# Spx and a four-stranded minibinder: reading an interface side chain by side chain

The patch of Spx considered here poses a mixed chemical problem. Two helices present greasy side chains, Leu39, Met43, Phe46, Leu76 and Tyr80, but polar and charged groups crowd around them: Ser40, Glu44, Arg47 and Lys77. Beside them runs a loop, Thr49 to Gly52, with little to grip. A binder has to cover the grease without stranding the charges.

The target is the transcriptional regulator Spx from Bacillales; the sequence may be one domain of it.

Target, Spx: MLKLYIKPGCTSCRKAKKWLEANGIAFVERNIFTKSLTLSEIMEIFRLTDNGTDDVISMRSRVAKNKIADMNQLSLKELYNFIQENPSILKSPIIHDEKRLMVGYNEHQIRRFIPKSVRLLYLHEAQKII

The binder is an 85-residue minibinder that lays a β-sheet against this surface.

Starting binder: MSEKALRKFEELAKELEENGYEVVAAKEPDYLYMLFRSPKRPGSWAVAKMEPEGGSPGYRLYVSKVSPEEVEEIEEIFKKVVEAQ

Here is the predicted structure of the unmutated complex.
């Protein structure tokens, strides 16, 4: 199942959501400000990163710059508590399935989430000249 | 999850802690997660995901900034616990 993590007022989040809906792709929408991220959600995101927390933490945030310049020195408990308490430090949107992670909206990369069954349907429609 | 898979998961967390790892665990109905790292190697971490595989619990290991030598050490710990009777 595809998950879409969003923030309020995020233009890129609206673009991602609109693209998924326009392509008939099922997803679960998750507003990271209405409920704290669960530990399982954090672990699921972490396992899909290539470069660890740098992939998903925004260093533009004043909170990130001020306190967490050395996030790698935090204990694991301190790290996940900090993310749970400060969801604004996460980049948005975060989109993933079981194998793939996309951070931010990229109109070319998001195509990776088109299911095989939907791609086969598009191919069949393109071949209906017969 | 089976009772056997839960017992192996808890044994694995304990064995990792005895080898100096900091371990945080999350239990879900269909899978078990473990996030762990050595405090001596800040900035590195590993995630183990355990889920049923046709009657026997299996695991997948995901690492960030963990050396191949440490991966081998982690996998030896996992083999010892998972394959034990």
């Amino acid at each position: 199942m595809l998950k879409l993590y969003i923030k309020p007022g995020c233009t890129s989040c609206r673009k991602a959501k609109k693209w998924l809906e326009a392509n008939g792709i099922a997803f679960v929408e998750r507003n990271i400000f209405t409920k704290s991220l669960t530990l399982s959600e954090i672990m699921e995101i972490f396992r899909l990163t290539d470069n660890g927390t740098d992939d998903v933490i925004s260093m533009r945030s004043r909170v990130a710059k001020n306190k967490i310049a050395d996030m790698n020195q935090l204990s694991l408990k301190e790290l996940y508590n900090f993310i749970q308490e400060n969801p604004s430090i996460l980049k948005s949107p975060i989109i993933h399935d079981e194998k793939r992670l996309m951070v931010g909206y990229n109109e070319h990369q998001i195509r990776r989430f088109i299911p095989k069954s939907v791609r086969l349907l598009y191919l069949h429609e393109a071949q209906k000249i017969i | 999850m089976s009772e056997k898979a839960l017992r192996k998961f808890e044994e694995l967390a304990k064995e990792l802690e005895e080898n100096g790892y900091e371990v945080v665990a999350a239990k879900e109905p269909d899978y078990l997660y473990m996030l762990f790292r050595s405090p001596k190697r800040p900035g590195s971490w590993a995630v183990a995901k355990m889920e049923p595989e046709g009657g026997s619990p299996g695991y997948r290991l995901y690492v960030s900034k963990v050396s191949p030598e440490e991966v081998e050490e982690i996998e030896e710990i996992f083999k010892k616990v998972v394959e034990a009777q």

Every structure and every outcome below was computed, not measured, so whether any of these designs really binds is unknown.

In the starting model, the binder's Val24, Ala26 and Leu35 cover the greasy centre. Its Glu22 and Arg37 side chains hydrogen-bond to target backbone near Leu76, and its Glu28 does so with Ser40. Trp45, Val47 and Tyr62 lie over Phe46 and Arg47. Each round below changed the best design so far, called the parent.

## Strand 1 and the Leu39–Leu76 groove

The first round made one substitution, Val24Leu, in the middle of strand 1. The binder with Val24Leu should bind the target far more avidly than the parent, according to the predictions. Val24 had rested on the target's Leu39, Met43 and Tyr80; Leu24 kept Leu39 and reached Leu76 and Lys77 instead. The larger greasy side chain probably covers this groove better. Leu24 was carried forward.

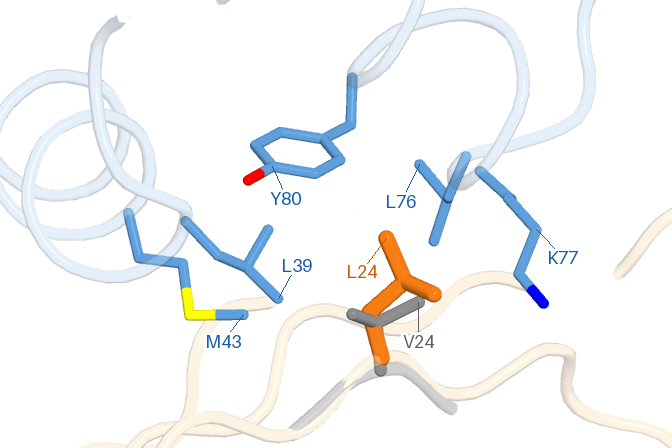
Close-up of Val24Leu, with the old side chain in gray, the new one in orange and the target's Leu39, Met43, Leu76, Lys77 and Tyr80 in blue. Only one of the repeated predictions is pictured each time, with dashes for its possible hydrogen bonds; the text goes by what most predictions agree on, which may be fewer bonds.

Round two combined Glu22Arg/Leu24Tyr/Ala25Leu/Pro42Leu. It yields a binder that, compared to the parent, is predicted to grip the target far less firmly. In the parent, Glu22 touched Ser75 and Leu76 and hydrogen-bonded to the backbone of Leu76 and Lys77, while Leu24 filled the groove. Ala25 and Pro42 made only glancing contact. No reliable placement emerged for the variant, so its new contacts can't be read. Swapping an acid for a base near Lys77 may have hurt, but the four changes can't be separated. The parent stayed.

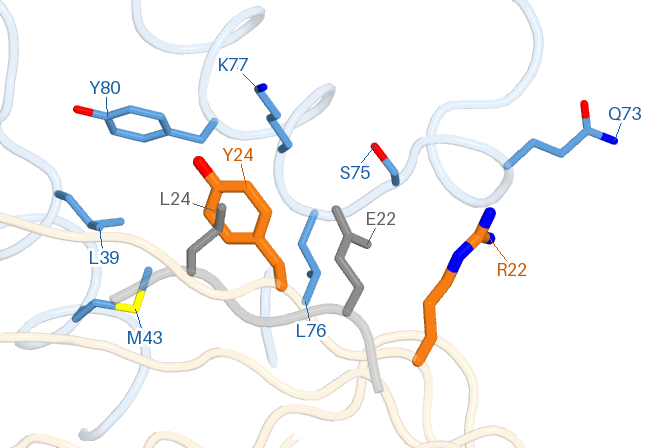
Close-up of Leu24Tyr and Glu22Arg, with the target's Leu39, Met43, Gln73, Ser75, Leu76, Lys77 and Tyr80.

Next came Leu24Phe/Arg37Tyr/Pro42Ala/Lys49Arg. Predicted affinity of the binder for the target, with the parent as reference, decreases sharply. Leu24 had covered Leu39, Leu76 and Lys77. Arg37, on strand 2, had rested on Leu76 and hydrogen-bonded to the backbone of Leu74. Pro42 was marginal, and Lys49 lay against the like-charged Arg47, a feature that arginine would keep. The model again could not settle on a binding arrangement. Losing Arg37's charged, hydrogen-bonding side chain is one possible cause among the four. None of these changes was kept.

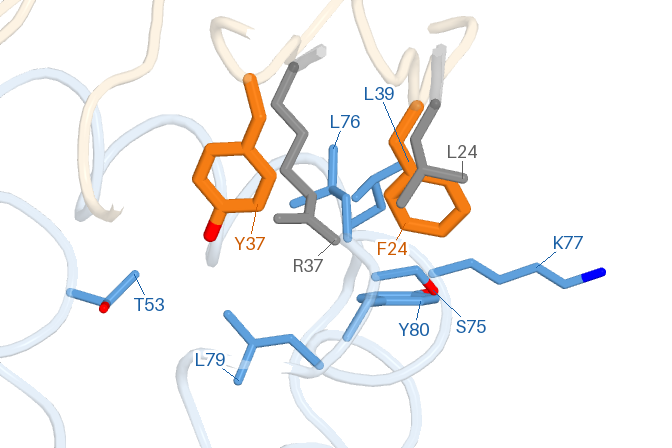
Close-up of Leu24Phe and Arg37Tyr, with the target's Leu39, Thr53, Ser75, Leu76, Lys77, Leu79 and Tyr80.

Round four tried Glu22Val/Glu28Val/Pro42His/Ser64Asn. The binder with these substitutions should bind the target far less avidly than the parent, by prediction. Glu22 and Glu28 sit towards opposite ends of strand 1, the first bonded to the backbone of Leu76 and Lys77, the second to Ser40. Valine's side chain cannot form hydrogen bonds, which may explain part of the drop. Pro42 and Ser64 had only light contacts to lose, and the variant had no dependable docked structure to inspect. The parent was retained.

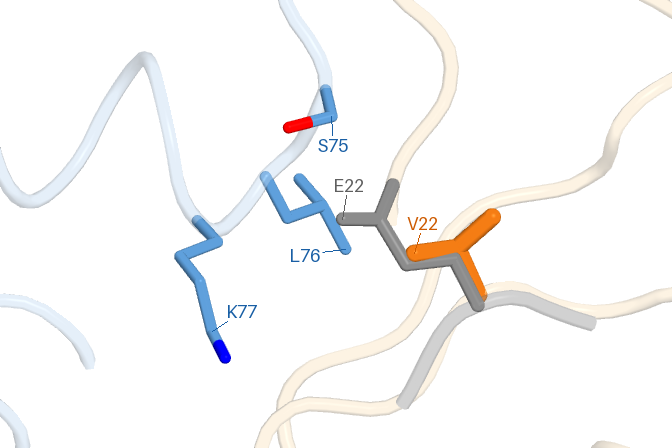
Close-up of Glu22Val, laid onto the earlier design's pose, with the target's Ser75, Leu76 and Lys77.

Round five brought Glu22Ala/Ala26Leu/Leu35Phe/Phe36Met. It yields a binder that, compared to the parent, is expected to hold the target far less firmly. Ala26 had nestled against Leu39, Ser40 and Met43, and Leu35 against Met43, Phe46 and Leu76. Phe36 grazed Leu76, while Glu22 supplied its backbone hydrogen bonds. The larger side chains at 26 and 35 may crowd a centre that was already packed, though Glu22Ala also removed a polar anchor. With no trustworthy placement, the shares can't be divided. The parent was unchanged.

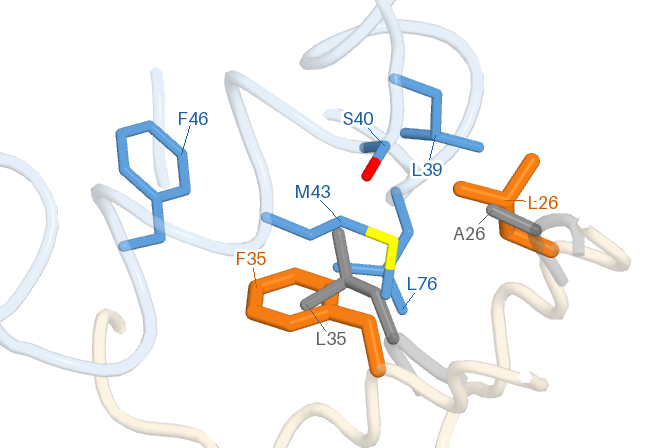
Close-up of Leu35Phe and Ala26Leu, with the target's Leu39, Ser40, Met43, Phe46 and Leu76.

## The Asp50–Asp54 loop and the Ser40 edge

The sixth round changed one residue, Lys65Asp, in the binder loop after strand 4. Predicted affinity for the target, with the parent as reference, decreases greatly. Lys65 had formed a salt bridge with the target's Asp54; Asp65 rested on Asn51 instead. Putting a negative charge near Asp54 plausibly replaces attraction with repulsion. The binder's Trp45 and Pro42 gained contacts elsewhere, but these did not make up for it. Lys65 stayed.

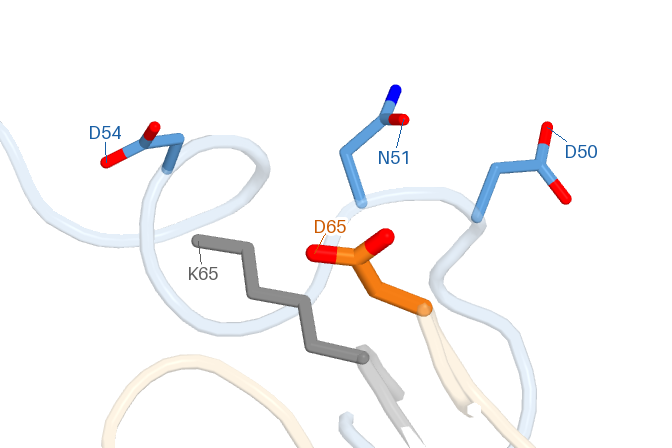
Close-up of Lys65Asp, with the target's Asp50, Asn51 and Asp54.

Round seven was Ser64Met, on strand 4. The binder with Ser64Met should bind the target less avidly than the parent, in the model's estimate. Ser64 had only brushed Asn51 and Gly52, whereas Met64 spread across Thr49, Asp50, Asn51 and Gly52. The binder's Leu35 meanwhile lost its contact with Phe46. More contact at one position came with a worse prediction, and the contacts don't clearly say why. Ser64 was kept.

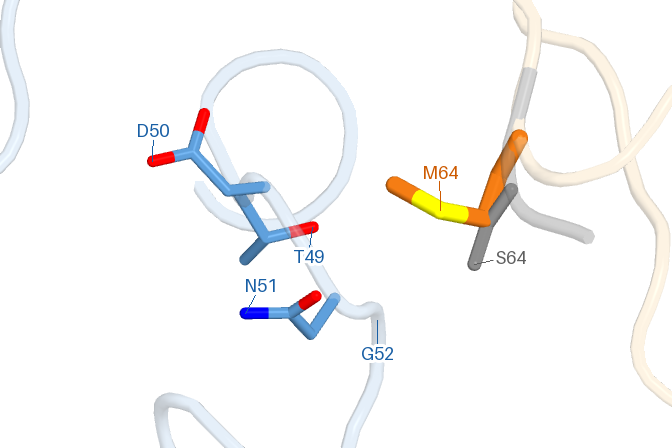
Close-up of Ser64Met, with the target's Thr49, Asp50, Asn51 and Gly52.

Round eight was Glu28Asn, at the Ser40 end of strand 1. It yields a binder that, compared to the parent, is predicted to grip the target less firmly. Glu28 had hydrogen-bonded to Ser40 and rested on it; Asn28 only skimmed it. The binder's Tyr33 also lost contact with Ser40 and a hydrogen bond to Arg47. The shorter, uncharged side chain probably reaches Ser40 less well. Glu28 remained in the parent.

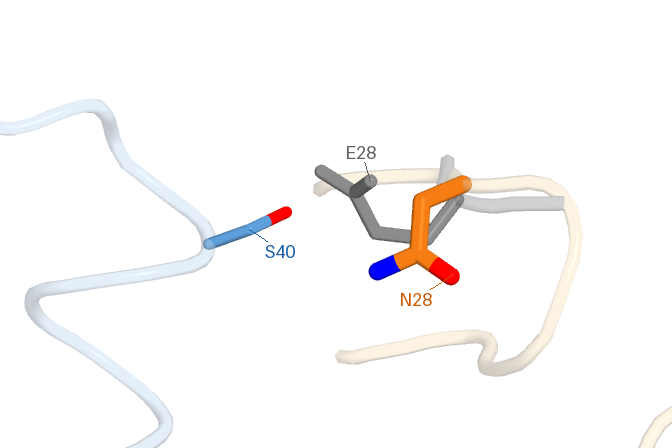
Close-up of Glu28Asn, with the target's Ser40.

## Strands 3 and 4 over Phe46 and Arg47

Round nine combined Trp45Leu/Pro57Ile/Tyr62Trp/Ser64Ile. Predicted affinity for the target, with the parent as reference, increases. Trp45 had covered Phe46 and Gly52; Leu45 kept only Phe46. Trp62 held the place over Arg47 that Tyr62 had occupied, and Ile64 settled on Asn51. Residue 57 had no steady contact before or after. The binder's Pro42 and Lys65 gained contact with Asn72 and Asn51. Greasier cover from Ile64 may help, but Met64 had also gained contact and fared worse, so the credit stays with the group. All four substitutions were carried forward.

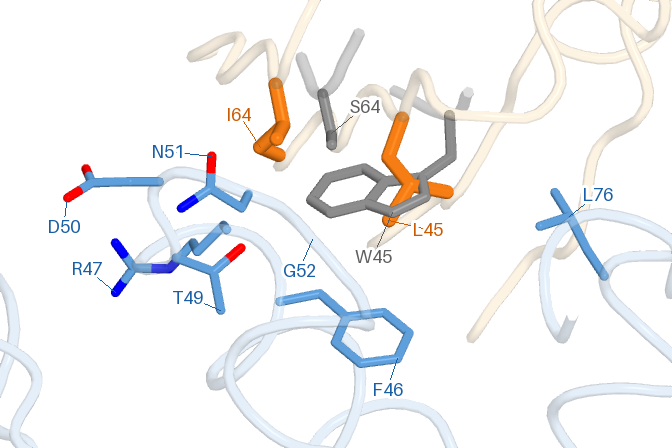
Close-up of Trp45Leu and Ser64Ile, with the target's Phe46, Arg47, Thr49, Asp50, Asn51, Gly52 and Leu76.

Round ten tested Glu22Gln/Leu24Val/Arg37Tyr/Lys49Gln on this new parent. The binder with these substitutions should bind the target far less avidly than the parent, by prediction. Leu24Val undid the change of the first round, giving up some greasy surface over Leu39, Leu76 and Lys77, a likely contributor. Glu22 and Arg37 had both hydrogen-bonded to target backbone, at Leu76 and at Asn72 and Leu74 respectively. Lys49 had no steady contact to lose. The complex could not be modelled with confidence, and the four effects remain tangled. The parent held.

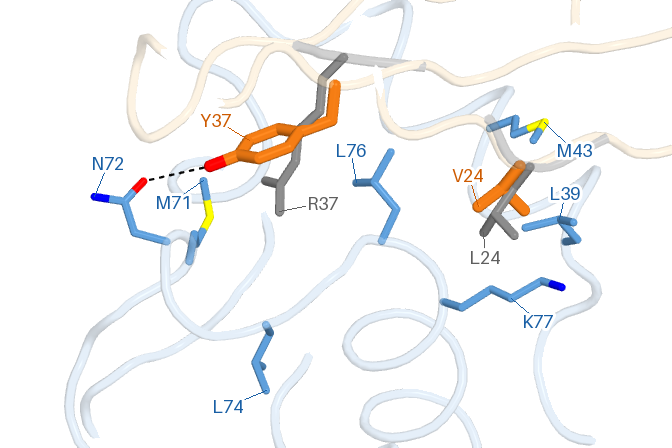
Close-up of Leu24Val and Arg37Tyr, with the target's Leu39, Met43, Met71, Asn72, Leu74, Leu76 and Lys77.

Round eleven introduced Glu22Phe/Leu35Arg/Val47Leu/Trp62Tyr. It yields a binder that, compared to the parent, is predicted to grip the target much less firmly. Leu35 sat among Met43, Phe46 and Leu76, where a charged arginine is probably costly. Glu22Phe also gave up a hydrogen-bonding acid beside Leu76. Val47 and Trp62 had both covered Arg47. What replaced those contacts is unclear, because the predicted arrangement was unreliable. Nothing was carried forward.

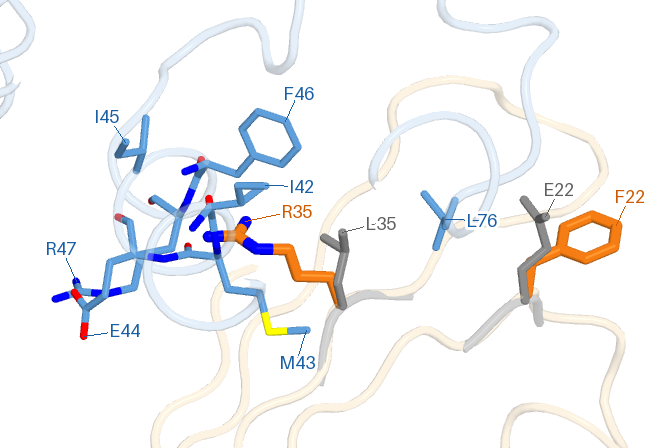
Close-up of Leu35Arg and Glu22Phe, laid onto the earlier design's pose, with the target's Ile42, Met43, Glu44, Ile45, Phe46, Arg47 and Leu76.

Round twelve was Leu35Tyr/Arg60Asn/Trp62Asp/Ile64Gln. Predicted affinity for the target, with the parent as reference, falls steeply. Arg60 had formed a salt bridge with the target's Glu98, which uncharged asparagine cannot do; that may be part of the loss. Leu35 had filled the greasy centre, Trp62 had covered Arg47 and Ile64 had rested on Asn51. The binder's position on the target was too uncertain to rank these losses. The parent was kept.

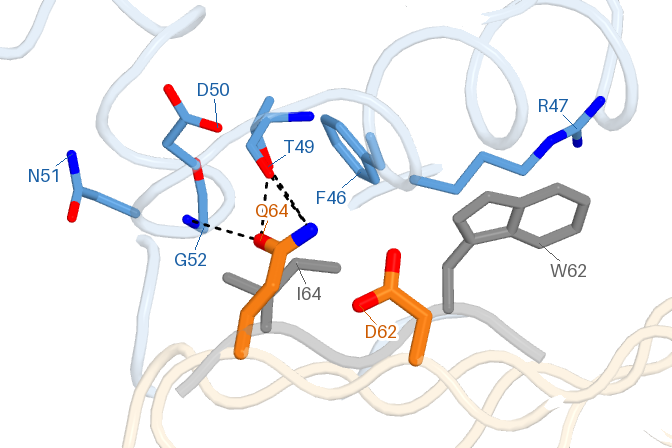
Close-up of Ile64Gln and Trp62Asp, with the target's Phe46, Arg47, Thr49, Asp50, Asn51 and Gly52.

## The Asn72 turn and strand 2

Round thirteen changed Gly43Glu, in the loop between strands 2 and 3. The binder with Gly43Glu should bind the target about as avidly as the parent, by prediction. Gly43 had barely met Asn72, and Glu43 made no steady contact. The binder's Arg37 lost its hydrogen bond to the backbone of Asn72. A side chain pointing at little probably matters little. The substitution was not adopted in this round.

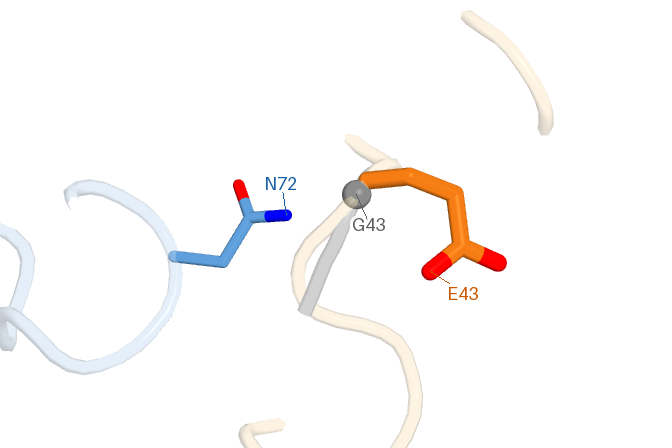
Close-up of Gly43Glu, with the target's Asn72.

Round fourteen combined Leu24Val/Leu45Trp/Ile64Ser/Val82Leu. It yields a binder that, compared to the parent, is expected to grip the target less firmly. Val24 touched Leu39, Met43 and Leu76 but no longer Lys77. Trp45 regained Arg47 and Gly52 alongside Phe46, while Ser64 only grazed the loop. Residue 82, on helix 2, had no steady contact either way. The smaller side chain at 24 likely contributed, as its isolated test in the first round suggests; the other shares are unknown. The parent stood.

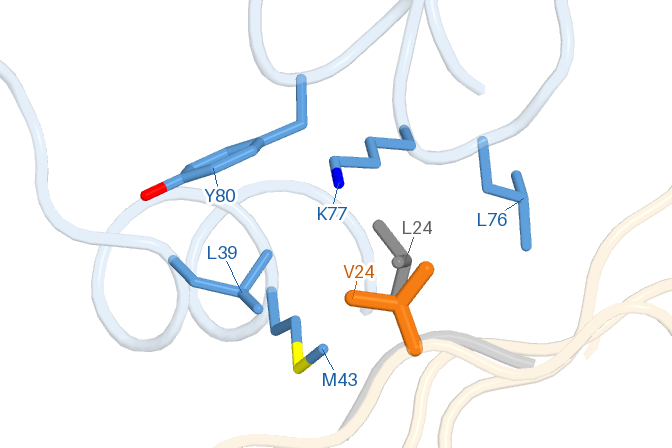
Close-up of Leu24Val, with the target's Leu39, Met43, Leu76, Lys77 and Tyr80.

Round fifteen joined Lys14Arg/Glu22Asp/Tyr33Met/Gly43Glu. Predicted affinity for the target, with the parent as reference, increases. Asp22 kept its contacts with Ser75 and Leu76 and its hydrogen bond to the backbone of Leu76. Met33, on strand 2, kept Met43 and Glu44 but gave up Ser40, Arg47 and the tyrosine's hydrogen bonds to Glu44 and Arg47. Residues 14 and 43 made no steady contact. On paper the interface lost more than it gained, so the contacts don't explain the improvement. All four substitutions entered the parent.

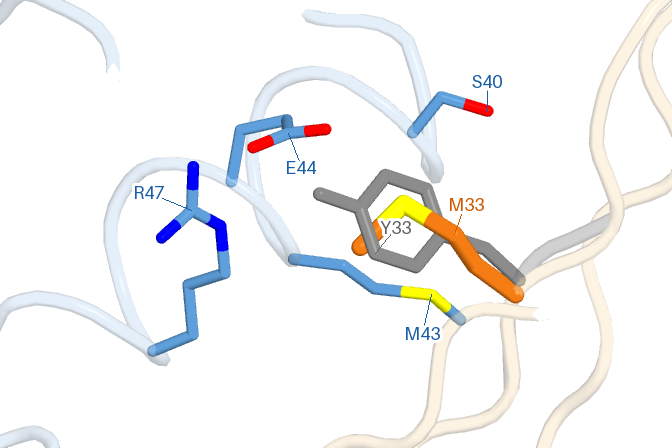
Close-up of Tyr33Met, with the target's Ser40, Met43, Glu44 and Arg47.

## Polar edges and the greasy centre together

Round sixteen tried Ala26Ser/Glu28Ser/Leu45Ile/Lys49Gln. The binder with these substitutions should bind the target less avidly than the parent, by prediction. Ser28 lost the hydrogen bond to Ser40, and Gln49 lost the salt bridge that Lys49 had made with the target's Glu44. Ser26 sat more loosely against Leu39 and Met43, while Ile45 still covered Phe46. Losing a charge pair at Glu44 is a plausible cost, though not one this group isolates. The parent was retained.

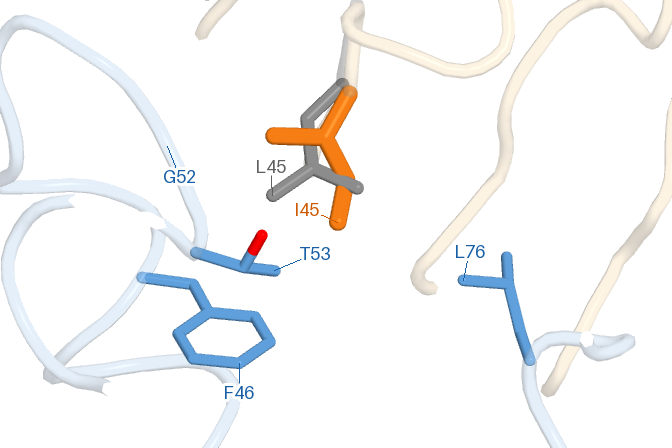
Close-up of Leu45Ile, with the target's Phe46, Gly52, Thr53 and Leu76.

Round seventeen was Leu24Phe/Leu35Gln/Phe36Tyr/Ile64Val. It yields a binder that, compared to the parent, is predicted to grip the target far less firmly. Leu24 and Leu35 had covered the greasy run from Leu39 to Leu76. Phe36 skimmed Leu76, and Ile64 rested on Asn51. A polar glutamine at 35 is probably a poor match for Met43, Phe46 and Leu76. No credible docked structure was available to separate the effects, and the parent was unchanged.

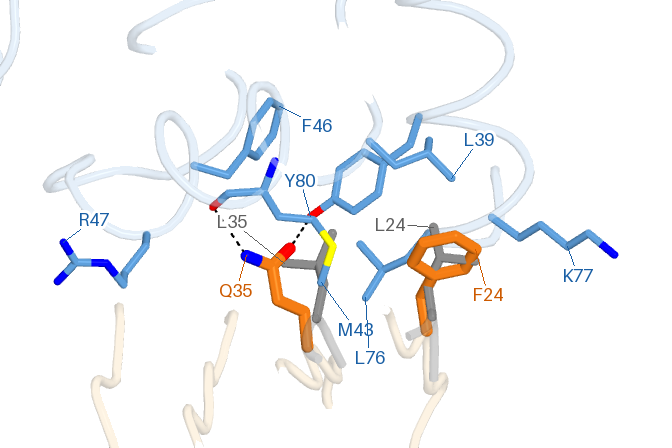
Close-up of Leu24Phe and Leu35Gln, with the target's Leu39, Met43, Phe46, Arg47, Leu76, Lys77 and Tyr80.

## The assembled design

The best design overall is the parent left by round fifteen. It is predicted to bind far better than the starting binder, and its modelled interface is confident.

Best binder: MSEKALRKFEELARELEENGYDVLAAKEPDYLMMLFRSPKRPESLAVAKMEPEGGSIGYRLWVIKVSPEEVEEIEEIFKKVVEAQ

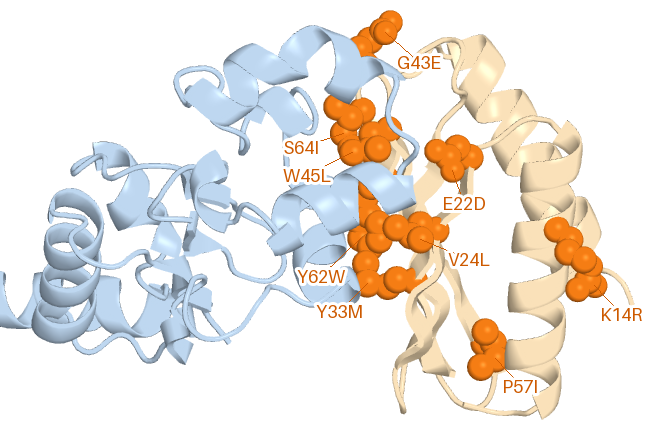
The whole final complex, with the target in pale blue, the binder in pale orange and the side chains that differ from the start as orange spheres.

## What this target wants from a binder

The predictions favor a greasy centre with charged anchors around it. Leucine at binder position 24 has the clearest support: it beat valine when tested alone, and groups that replaced it with valine, phenylalanine or tyrosine all fared worse. Leucine at 35 also looks worth keeping over Met43, Phe46 and Leu76. Aromatic, polar and charged replacements there all sat in losing groups, though never alone.

Around that centre, position 22 seems to want a short acid that can hydrogen-bond to the backbone of Leu76. Aspartate and glutamate both served, while basic, neutral polar and greasy replacements appeared only in groups that lost. Glutamate at 28 suits Ser40, and its exchange for asparagine alone was unfavorable. Lysine at 65 is best kept near Asp54, where aspartate was strongly unfavorable by itself. Arginine at 37 and lysine at 49 are sensible to retain, with weaker evidence because their changes always came in company.

Over Phe46, Arg47 and Asn51, the favored combination is Leu45, Trp62 and Ile64, but their separate contributions are unresolved. Met64 is a caution: touching more of the loop did not improve the prediction. Met33 likewise belongs to a successful group without proof of its own value. Position 43 tolerates glutamate with little change.

Above all, the predictions advise against putting polar or charged groups into the greasy centre, removing the acids of strand 1, or placing a negative charge beside Asp54.